# Reshaping a nanobody against a DUF1508 protein

The surface this nanobody covers joins a strand near the target's N-terminus, one face of a helix and the C-terminal tail. The target is a DUF1508 domain-containing protein from Flavobacteriaceae, and the sequence may be just one domain of it.

Target: MKTSIIKTHFTDSKYKFSVSSLSGSTILNSIAYTNEDAMKKAMAQLQGMPVGRGNFERKTNHDGQFLFYLKDANGQILGHSLPYGSEAGMENGIKNLINSLNALKEEYDL

Starting nanobody: QVQLVESGGGLVQAGGSLRLSCAASGSSSPILLTGWYRQAPGKQRELVAAINFNDKIKYADSVKGRFTLSRDNAKNTVYLQMNSLKPEDTAVYYCNVRSNDEYWGQGTQVTVSS

A model of the two together, with the target as the first chain:
């Protein structure tokens, strides 16, 4: 029995999902959704889309930390990474997220 | 926290039928997957059937054509109709729900006599 890679959340009347690395660390937090069906539709879109390095927008924040957005084929933001202290850390985070999304396809590909 | 209420287990003769149900309550976090696992004495717990948030259903090969999983979204309840039961189906059946965390039911015994 494997640790769940994706989890759902409901707080402050908003729905979100999060994606973890295969070792259990959170990599991506989704945007907030106002209804459950919108969140589930976004999760189904994510599960079904081929995710490559072109789906990531790399950023630096005001504190000089590195982070990324995950975007769909239309350029809409699906979620954000946690901040990283280095560019190498961020790039490893992207690699780990791709690995987790591939594993998610297998776990939820009933 | 999610609470799972399982029912429908029992003793049945080979060739008979049982219907298990699993009702989930107590959490506002959306359910990603609901499923049934079983464990016979001395064996590892194995997947029997599961339905995900996309309504895709998976069955173990050993139960295909005999067991049917269905869901009542209004009641947040999943049903396992078990037909043509065999002694090999004897096990404790567990409901499993994944949402903000993974939750397990207490288990319900299914015993199929020959």
């Amino acid at each position: 029995m494997k640790t769940s890679i994706i989890k759902t959340h409901f707080t402050d009347s908003k729905y979100k999902f999060s994606v973890s690395s295969l070792s259990g660390s959170t990599i991506l937090n989704s945007i907030a959704y106002t209804n459950e069906d919108a969140m589930k539709k976004a999760m189904a879109q994510l599960q079904g889309m081929p995710v490559g390095r072109g789906n990531f927008e790399r950023k630096t924040n005001h504190d000089g930390q590195f982070l990324f957005y995950l975007k769909d084929a239309n350029g809409q933001i699906l979620g954000h990474s946690l901040p990283y202290g280095s560019e190498a850390g961020m790039e490893n985070g992207i690699k780990n997220l791709i690995n987790s999304l591939n594993a998610l396809k297998e776990e939820y590909d009933l | 926290q999610v609470q799972l209420v399982e029912s429908g287990g029992g003793l049945v003769q080979a060739g008979g039928s049982l219907r298990l149900s699993c009702a989930a309550s107590g959490s506002s976090s959306p359910i990603l997957l609901t499923g049934w696992y079983r464990q016979a004495p001395g064996k590892q717990r194995e997947l029997v059937a599961a339905i995900n948030f996309n309504d895709k259903i998976k069955y173990a090969d050993s139960v295909k054509g005999r067991f049917t999983l269905s869901r009542d979204n209004a009641k947040n309840t999943v049903y396992l109709q078990m037909n043509s039961l065999k002694p090999e189906d004897t096990a404790v059946y567990y409901c499993n729900v994944r949402s903000n965390d993974e939750y397990w039911g207490q288990g319900t015994q299914v015993t199929v006599s020959s």

All structures and binding outcomes here are computed, and none has been measured. Residues are numbered sequentially along each chain, without an antibody numbering scheme. Each step makes replacements in the nanobody and is compared with the current lead, initially the starting design.

## Step 1: N54I

N54I lowers predicted affinity. In CDR2, asparagine only grazes target A44 and Q47, whereas isoleucine rests against A44. CDR1 losses may outweigh that gain: binder P30 gives up its backbone hydrogen bond to target T8, and S28 leaves target F10.

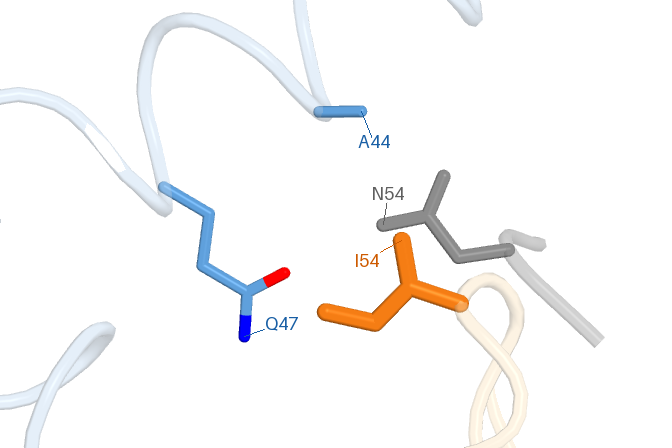
N54I near target A44 and Q47, with the old side chain gray, the new one orange and target residues blue. Each close-up shows one of several predicted models, with close polar atoms joined by dashes; the discussion ignores those that don't recur across predictions.

## Step 2: F53I

With F53I, computed binding goes down sharply. The CDR2 phenylalanine lies across K40, M43 and A44 of the target helix, and the variant has no reliable placement. A smaller, branched side chain probably cannot cover the same patch.

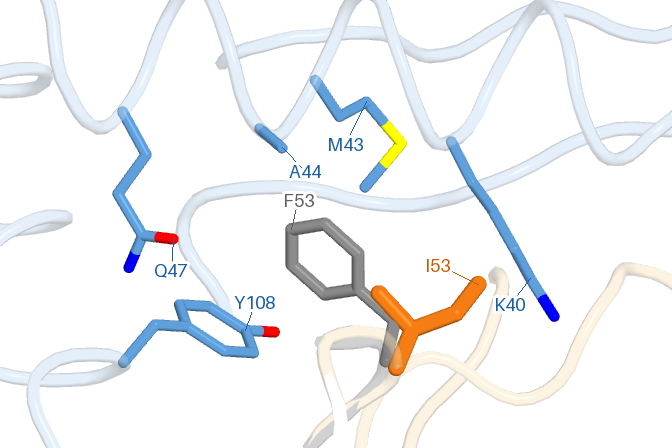
F53I laid onto the earlier pose, beside target K40, M43 and A44.

## Step 3: S29R + N100H

S29R + N100H is a much poorer predicted binder. Both original residues skim the target strand, S29 at T8, H9 and F10, and N100 at K7 and T8. Larger side chains might crowd it, but the variant's pose is uncertain and neither replacement can be singled out.

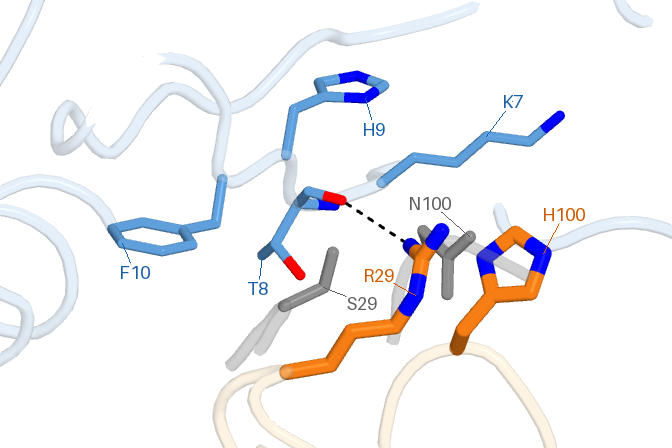
S29R + N100H near target K7, T8, H9 and F10.

## Step 4: N100G

N100G is predicted to bind worse. Glycine trades a glancing CDR3 contact for backbone hydrogen bonds to target S4 and Y108. Meanwhile, binder L32 loses target I6 and K7, suggesting a shifted pose that sacrifices useful packing.

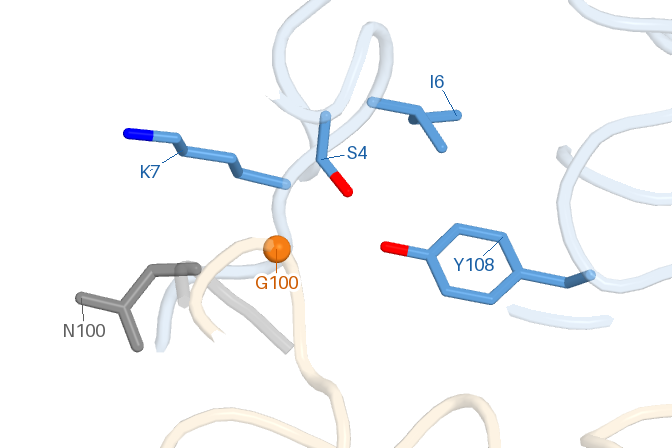
N100G near target S4, I6, K7 and Y108, with the old binder laid onto the new pose.

## Step 5: S28W

Predicted affinity falls with S28W. Serine touches target F10, but tryptophan finds no stable partner, so its large ring seems to add nothing. Binder P30 also loses its hydrogen bond to target T8, and L32 leaves target I6 and K7.

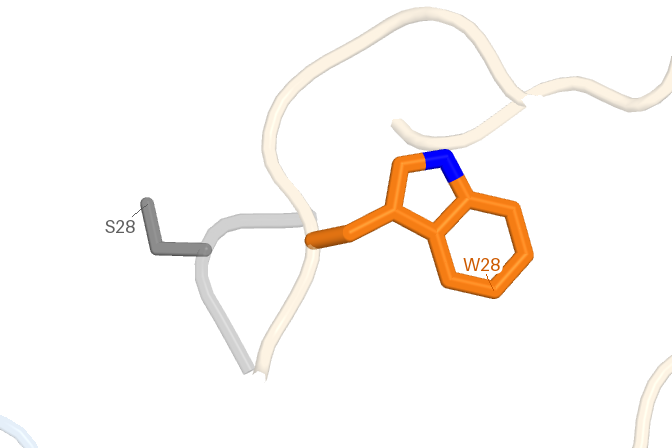
S28W, with the old binder laid onto the new pose and no target residue close enough to draw.

## Step 6: I51G

I51G is predicted to destabilize the complex considerably. Both residues merely brush target L110, so direct contact does not explain it. Isoleucine may support CDR2 from within the nanobody. Without it, CDR1 also loses contacts with the target strand.

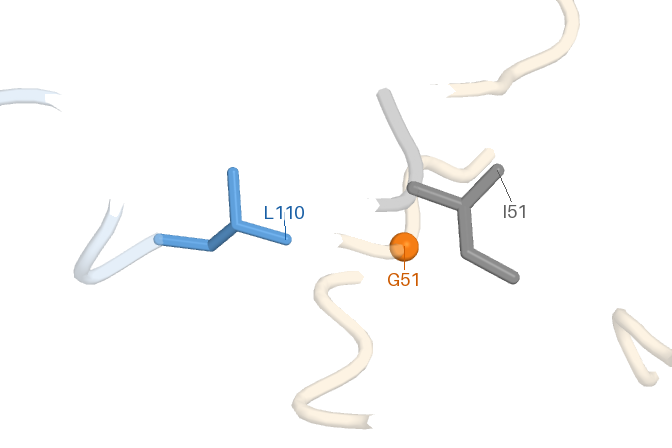
I51G near target L110.

## Step 7: L32N

Computed binding drops steeply with L32N. This CDR1 leucine nestles among target I6, K7, T8, M43 and Y108, where strand, helix and C-terminal region meet. A polar amide likely suits that largely hydrophobic hollow poorly, and no dependable pose emerges.

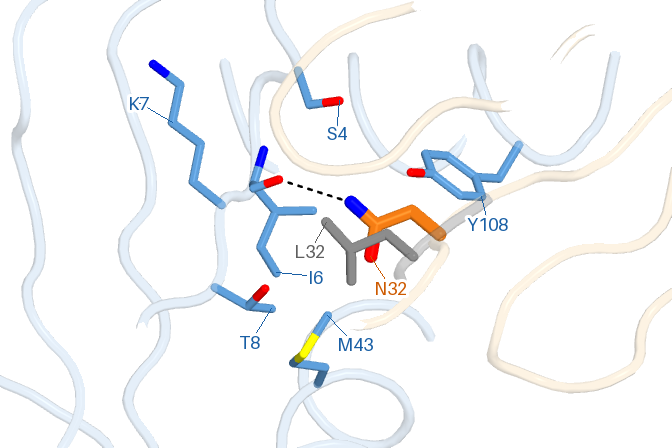
L32N among target I6, K7, T8, M43 and Y108.

## Step 8: S28A + L32E

S28A + L32E is predicted to bind far worse. The pair alters the contact with target F10 and puts a charge in leucine's place, leaving the pose unresolved. Burying glutamate is a plausible cost, though neither replacement is tested alone.

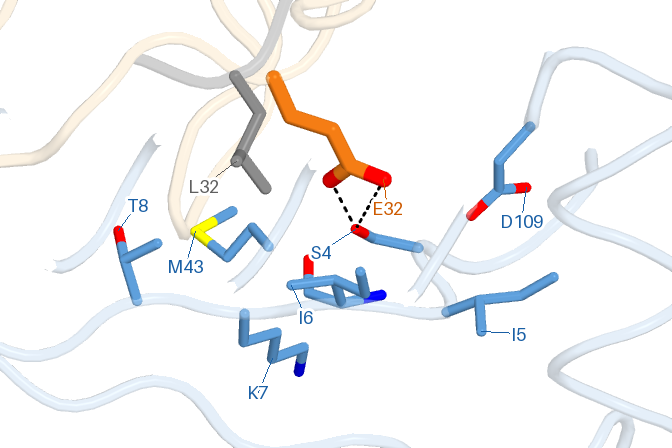
L32E near target I6, K7, T8 and M43.

## Step 9: P30T + N54R

P30T + N54R leaves predicted affinity about the same. Proline contacts target T8, Y15, E36 and M39, while threonine sits by A44 and Q45 instead. Binder R54 forms a salt bridge with target D109 as K56 loses its own. This looks like an even trade in a different pose, and the starting design stays the current lead.

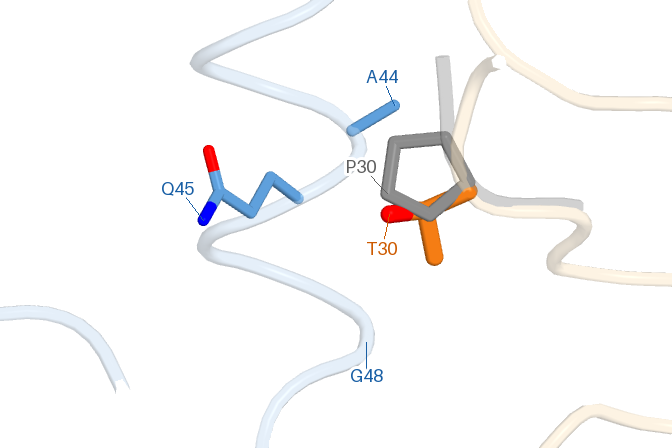
P30T near target A44, Q45 and G48, with the old binder laid onto the new pose.

## Step 10: F53L + N100Y

F53L + N100Y makes a far poorer predicted binder, with no trustworthy pose. It removes the ring from target K40, M43 and A44 and adds bulk near target K7 and T8. The result echoes F53I, although tyrosine could also contribute.

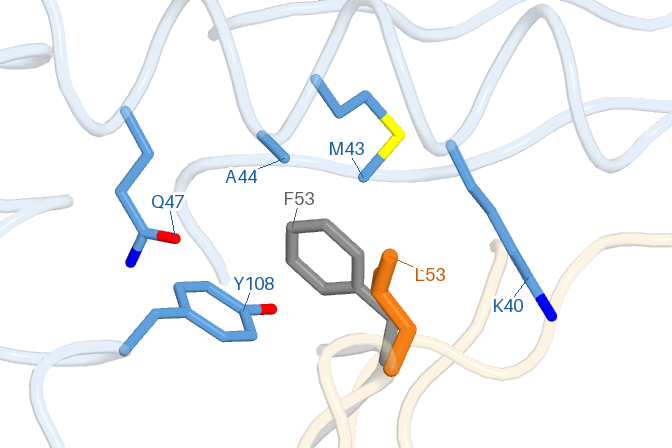
F53L laid onto the earlier pose, beside target K40, M43 and A44.

## Step 11: L33M

Computed binding holds roughly steady with L33M. Leucine touches target Y108 and L110, and methionine keeps only L110. Another flexible hydrophobic residue appears acceptable in this CDR1 position, but it is not carried forward.

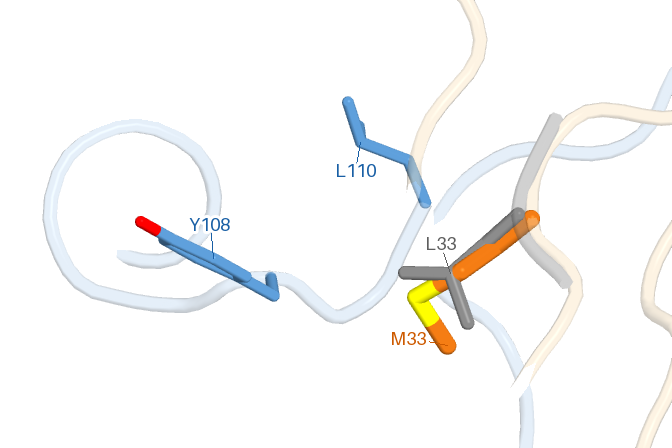
L33M beside target Y108 and L110.

## Step 12: S99Q

S99Q sends predicted affinity sharply down. The CDR3 serine makes a backbone-to-backbone hydrogen bond with target T8. Glutamine has the same backbone, so its longer side chain may obstruct the close approach, though the model cannot place this variant with confidence.

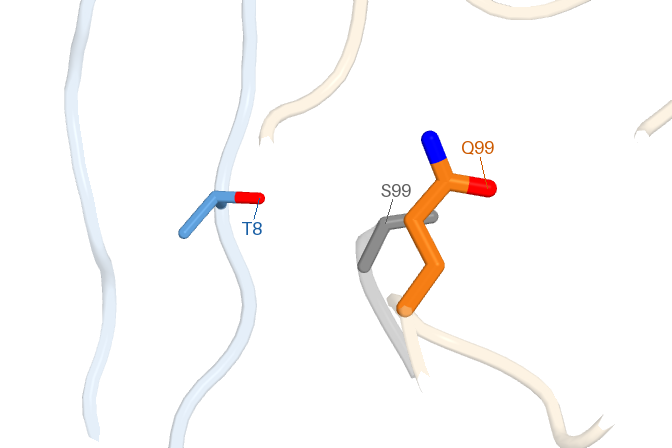
S99Q near target T8.

## Step 13: P30M + N52T

P30M + N52T is a better predicted binder and becomes the current lead. Methionine keeps the backbone hydrogen bond to target T8 and the contact with E36, exchanging Y15 and M39 for K40 and M43. Threonine stays against target L110 but lacks asparagine's hydrogen bond to the Y108 backbone.

Binder S99 and N100 also gain backbone hydrogen bonds to target S4, while S28 leaves F10 and L32 leaves K7 and T8. Methionine's reach along the helix and the reseated CDR3 may both help, but the credit belongs to the pair.

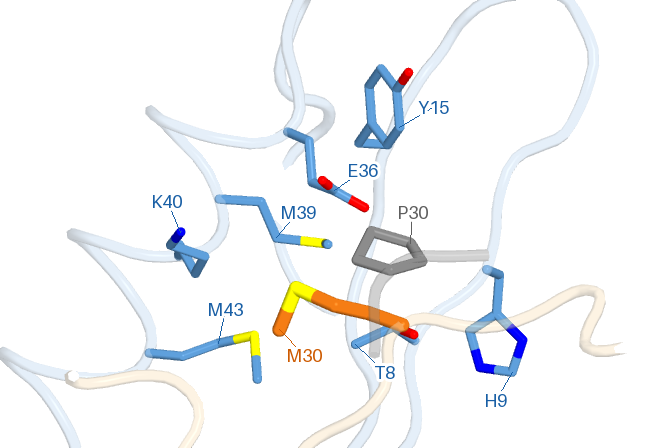
P30M among target T8, Y15, E36, M39, K40 and M43.

## Step 14: S29A + R98Q

S29A + R98Q is predicted to destabilize the complex greatly. Alanine picks up target H9, but glutamine forfeits arginine's salt bridge with target E107, and CDR3 loses its new bonds to target S4. These losses may outweigh relief from arginine's proximity to the positive target K2, though the replacements are not separated.

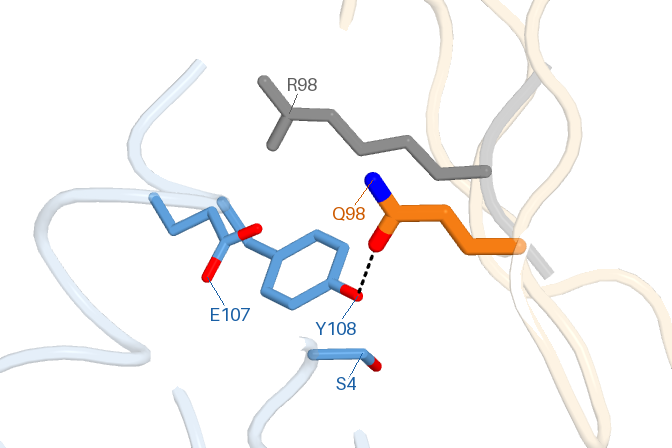
R98Q near target S4, E107 and Y108.

## Step 15: D101E

D101E is predicted to bind about as well as the current lead and is not kept. Both acidic residues touch target M1, so the extra length seems to matter little at this edge.

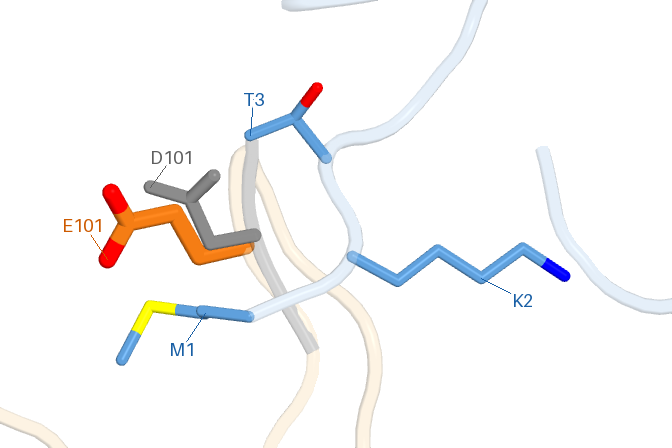
D101E near target M1, K2 and T3.

## Step 16: K56H + N100S

Computed binding goes down a long way with K56H + N100S, and the pose becomes uncertain. Lysine forms a salt bridge with target D109, which a mostly neutral histidine is unlikely to preserve. N100 now hydrogen bonds to target S4 and T8 and lies against K7, so either replacement could be costly.

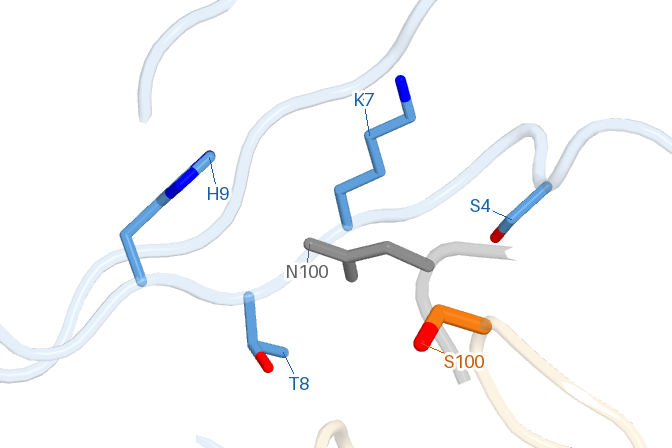
N100S near target S4, K7, T8 and H9.

## Step 17: F53G

F53G is predicted to bind much worse. Glycine removes the whole side chain covering target K40, M43 and A44, and no convincing pose remains. Together with F53I, this suggests that the helix needs a broad hydrophobic partner here.

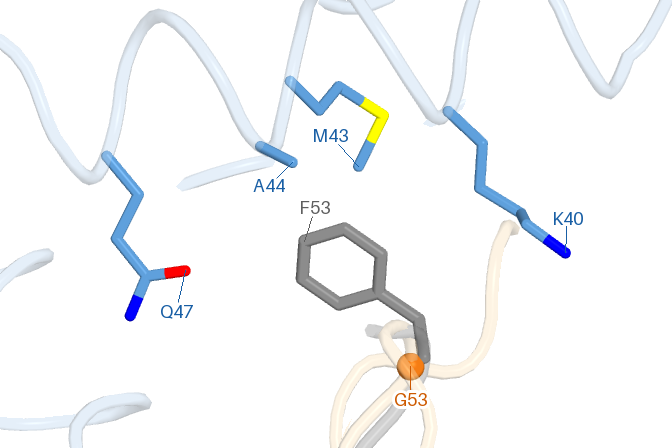
F53G laid onto the earlier pose, beside target K40, M43 and A44.

## Step 18: N54I

On the P30M + N52T background, N54I raises predicted affinity and joins the current lead. Isoleucine again turns a faint contact with target A44 into hydrophobic packing. Binder F53 exchanges target K40 for Y108, and framework R71 comes near the like-charged K40.

Unlike in step 1, residue 30 keeps its hydrogen bond to target T8. That may be why the same local gain now pays off.

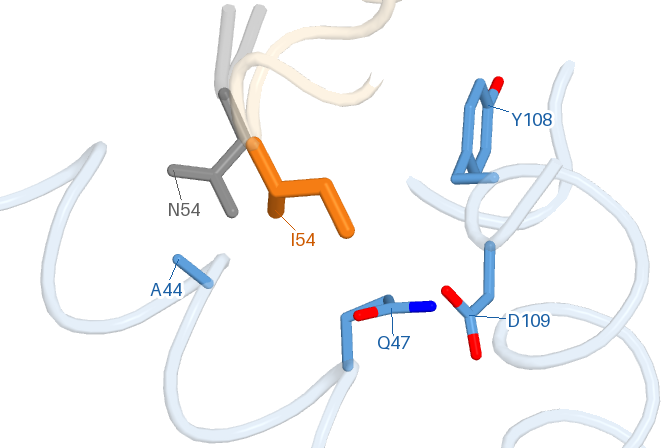
N54I near target A44, Q47, Y108 and D109.

## Step 19: L32Y

Predicted affinity falls steeply with L32Y. Tyrosine retains leucine's contacts with target I6 and Y108, reaches T8 and M43, and hydrogen bonds to the I6 and T8 backbone. However, binder M30 loses target E36 and F53 loses target Y108. The bulkier ring may unsettle its neighbors despite its own added contacts.

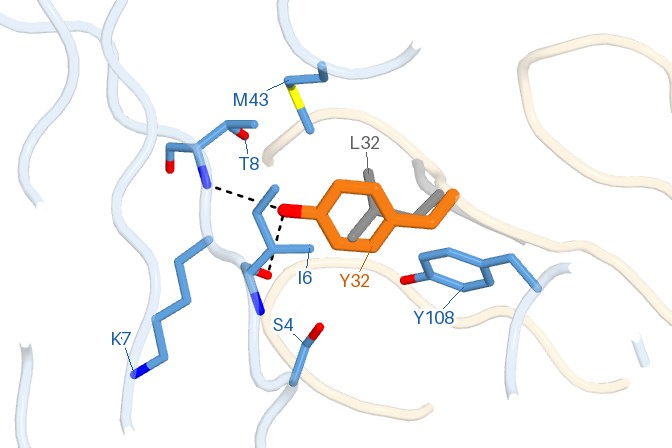
L32Y among target I6, T8, M43 and Y108.

## The final design and what the target favors

The best design carries P30M + N52T + N54I. It is a far better predicted binder than the start, with a confidently modelled interface.

Final nanobody: QVQLVESGGGLVQAGGSLRLSCAASGSSSMILLTGWYRQAPGKQRELVAAITFIDKIKYADSVKGRFTLSRDNAKNTVYLQMNSLKPEDTAVYYCNVRSNDEYWGQGTQVTVSS

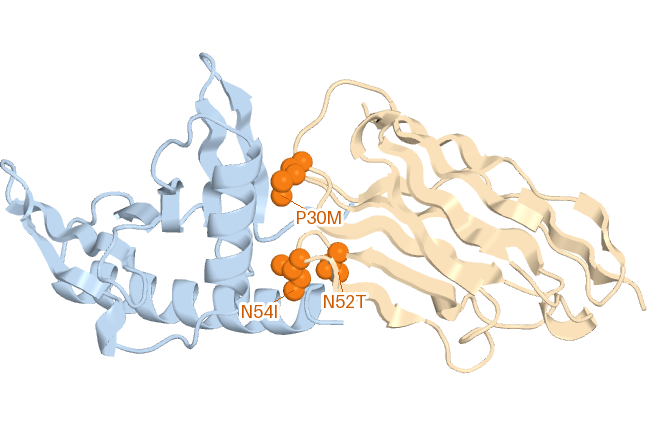
The final complex, with the target pale blue, the binder pale orange and side chains that differ from the start as orange spheres.

The predictions favor a hydrophobic center, with binder L32 against target I6 and Y108 and the F53 ring across target M43, A44, Q47 and Y108. Leucine is preferred at 32 over polar or bulkier alternatives, and phenylalanine at 53 over smaller ones. M30 and T52 help as a pair, and I54 adds packing against target A44 on that background.

Along the target's N-terminal segment, the models favor close backbone bonding: binder M30 to T8, S99 and N100 to S4, and E102 to K2. A small serine at 99 and asparagine at 100 appear suitable. At the C-terminal end, binder R98 and K56 supply positive partners for target E107 and D109, although their value is inferred only from paired replacements.

Conservative changes at 33 and 101 look tolerable. The predictions argue against stripping the side chain from 51, placing tryptophan at 28, or gaining a local contact at the expense of the surrounding interface.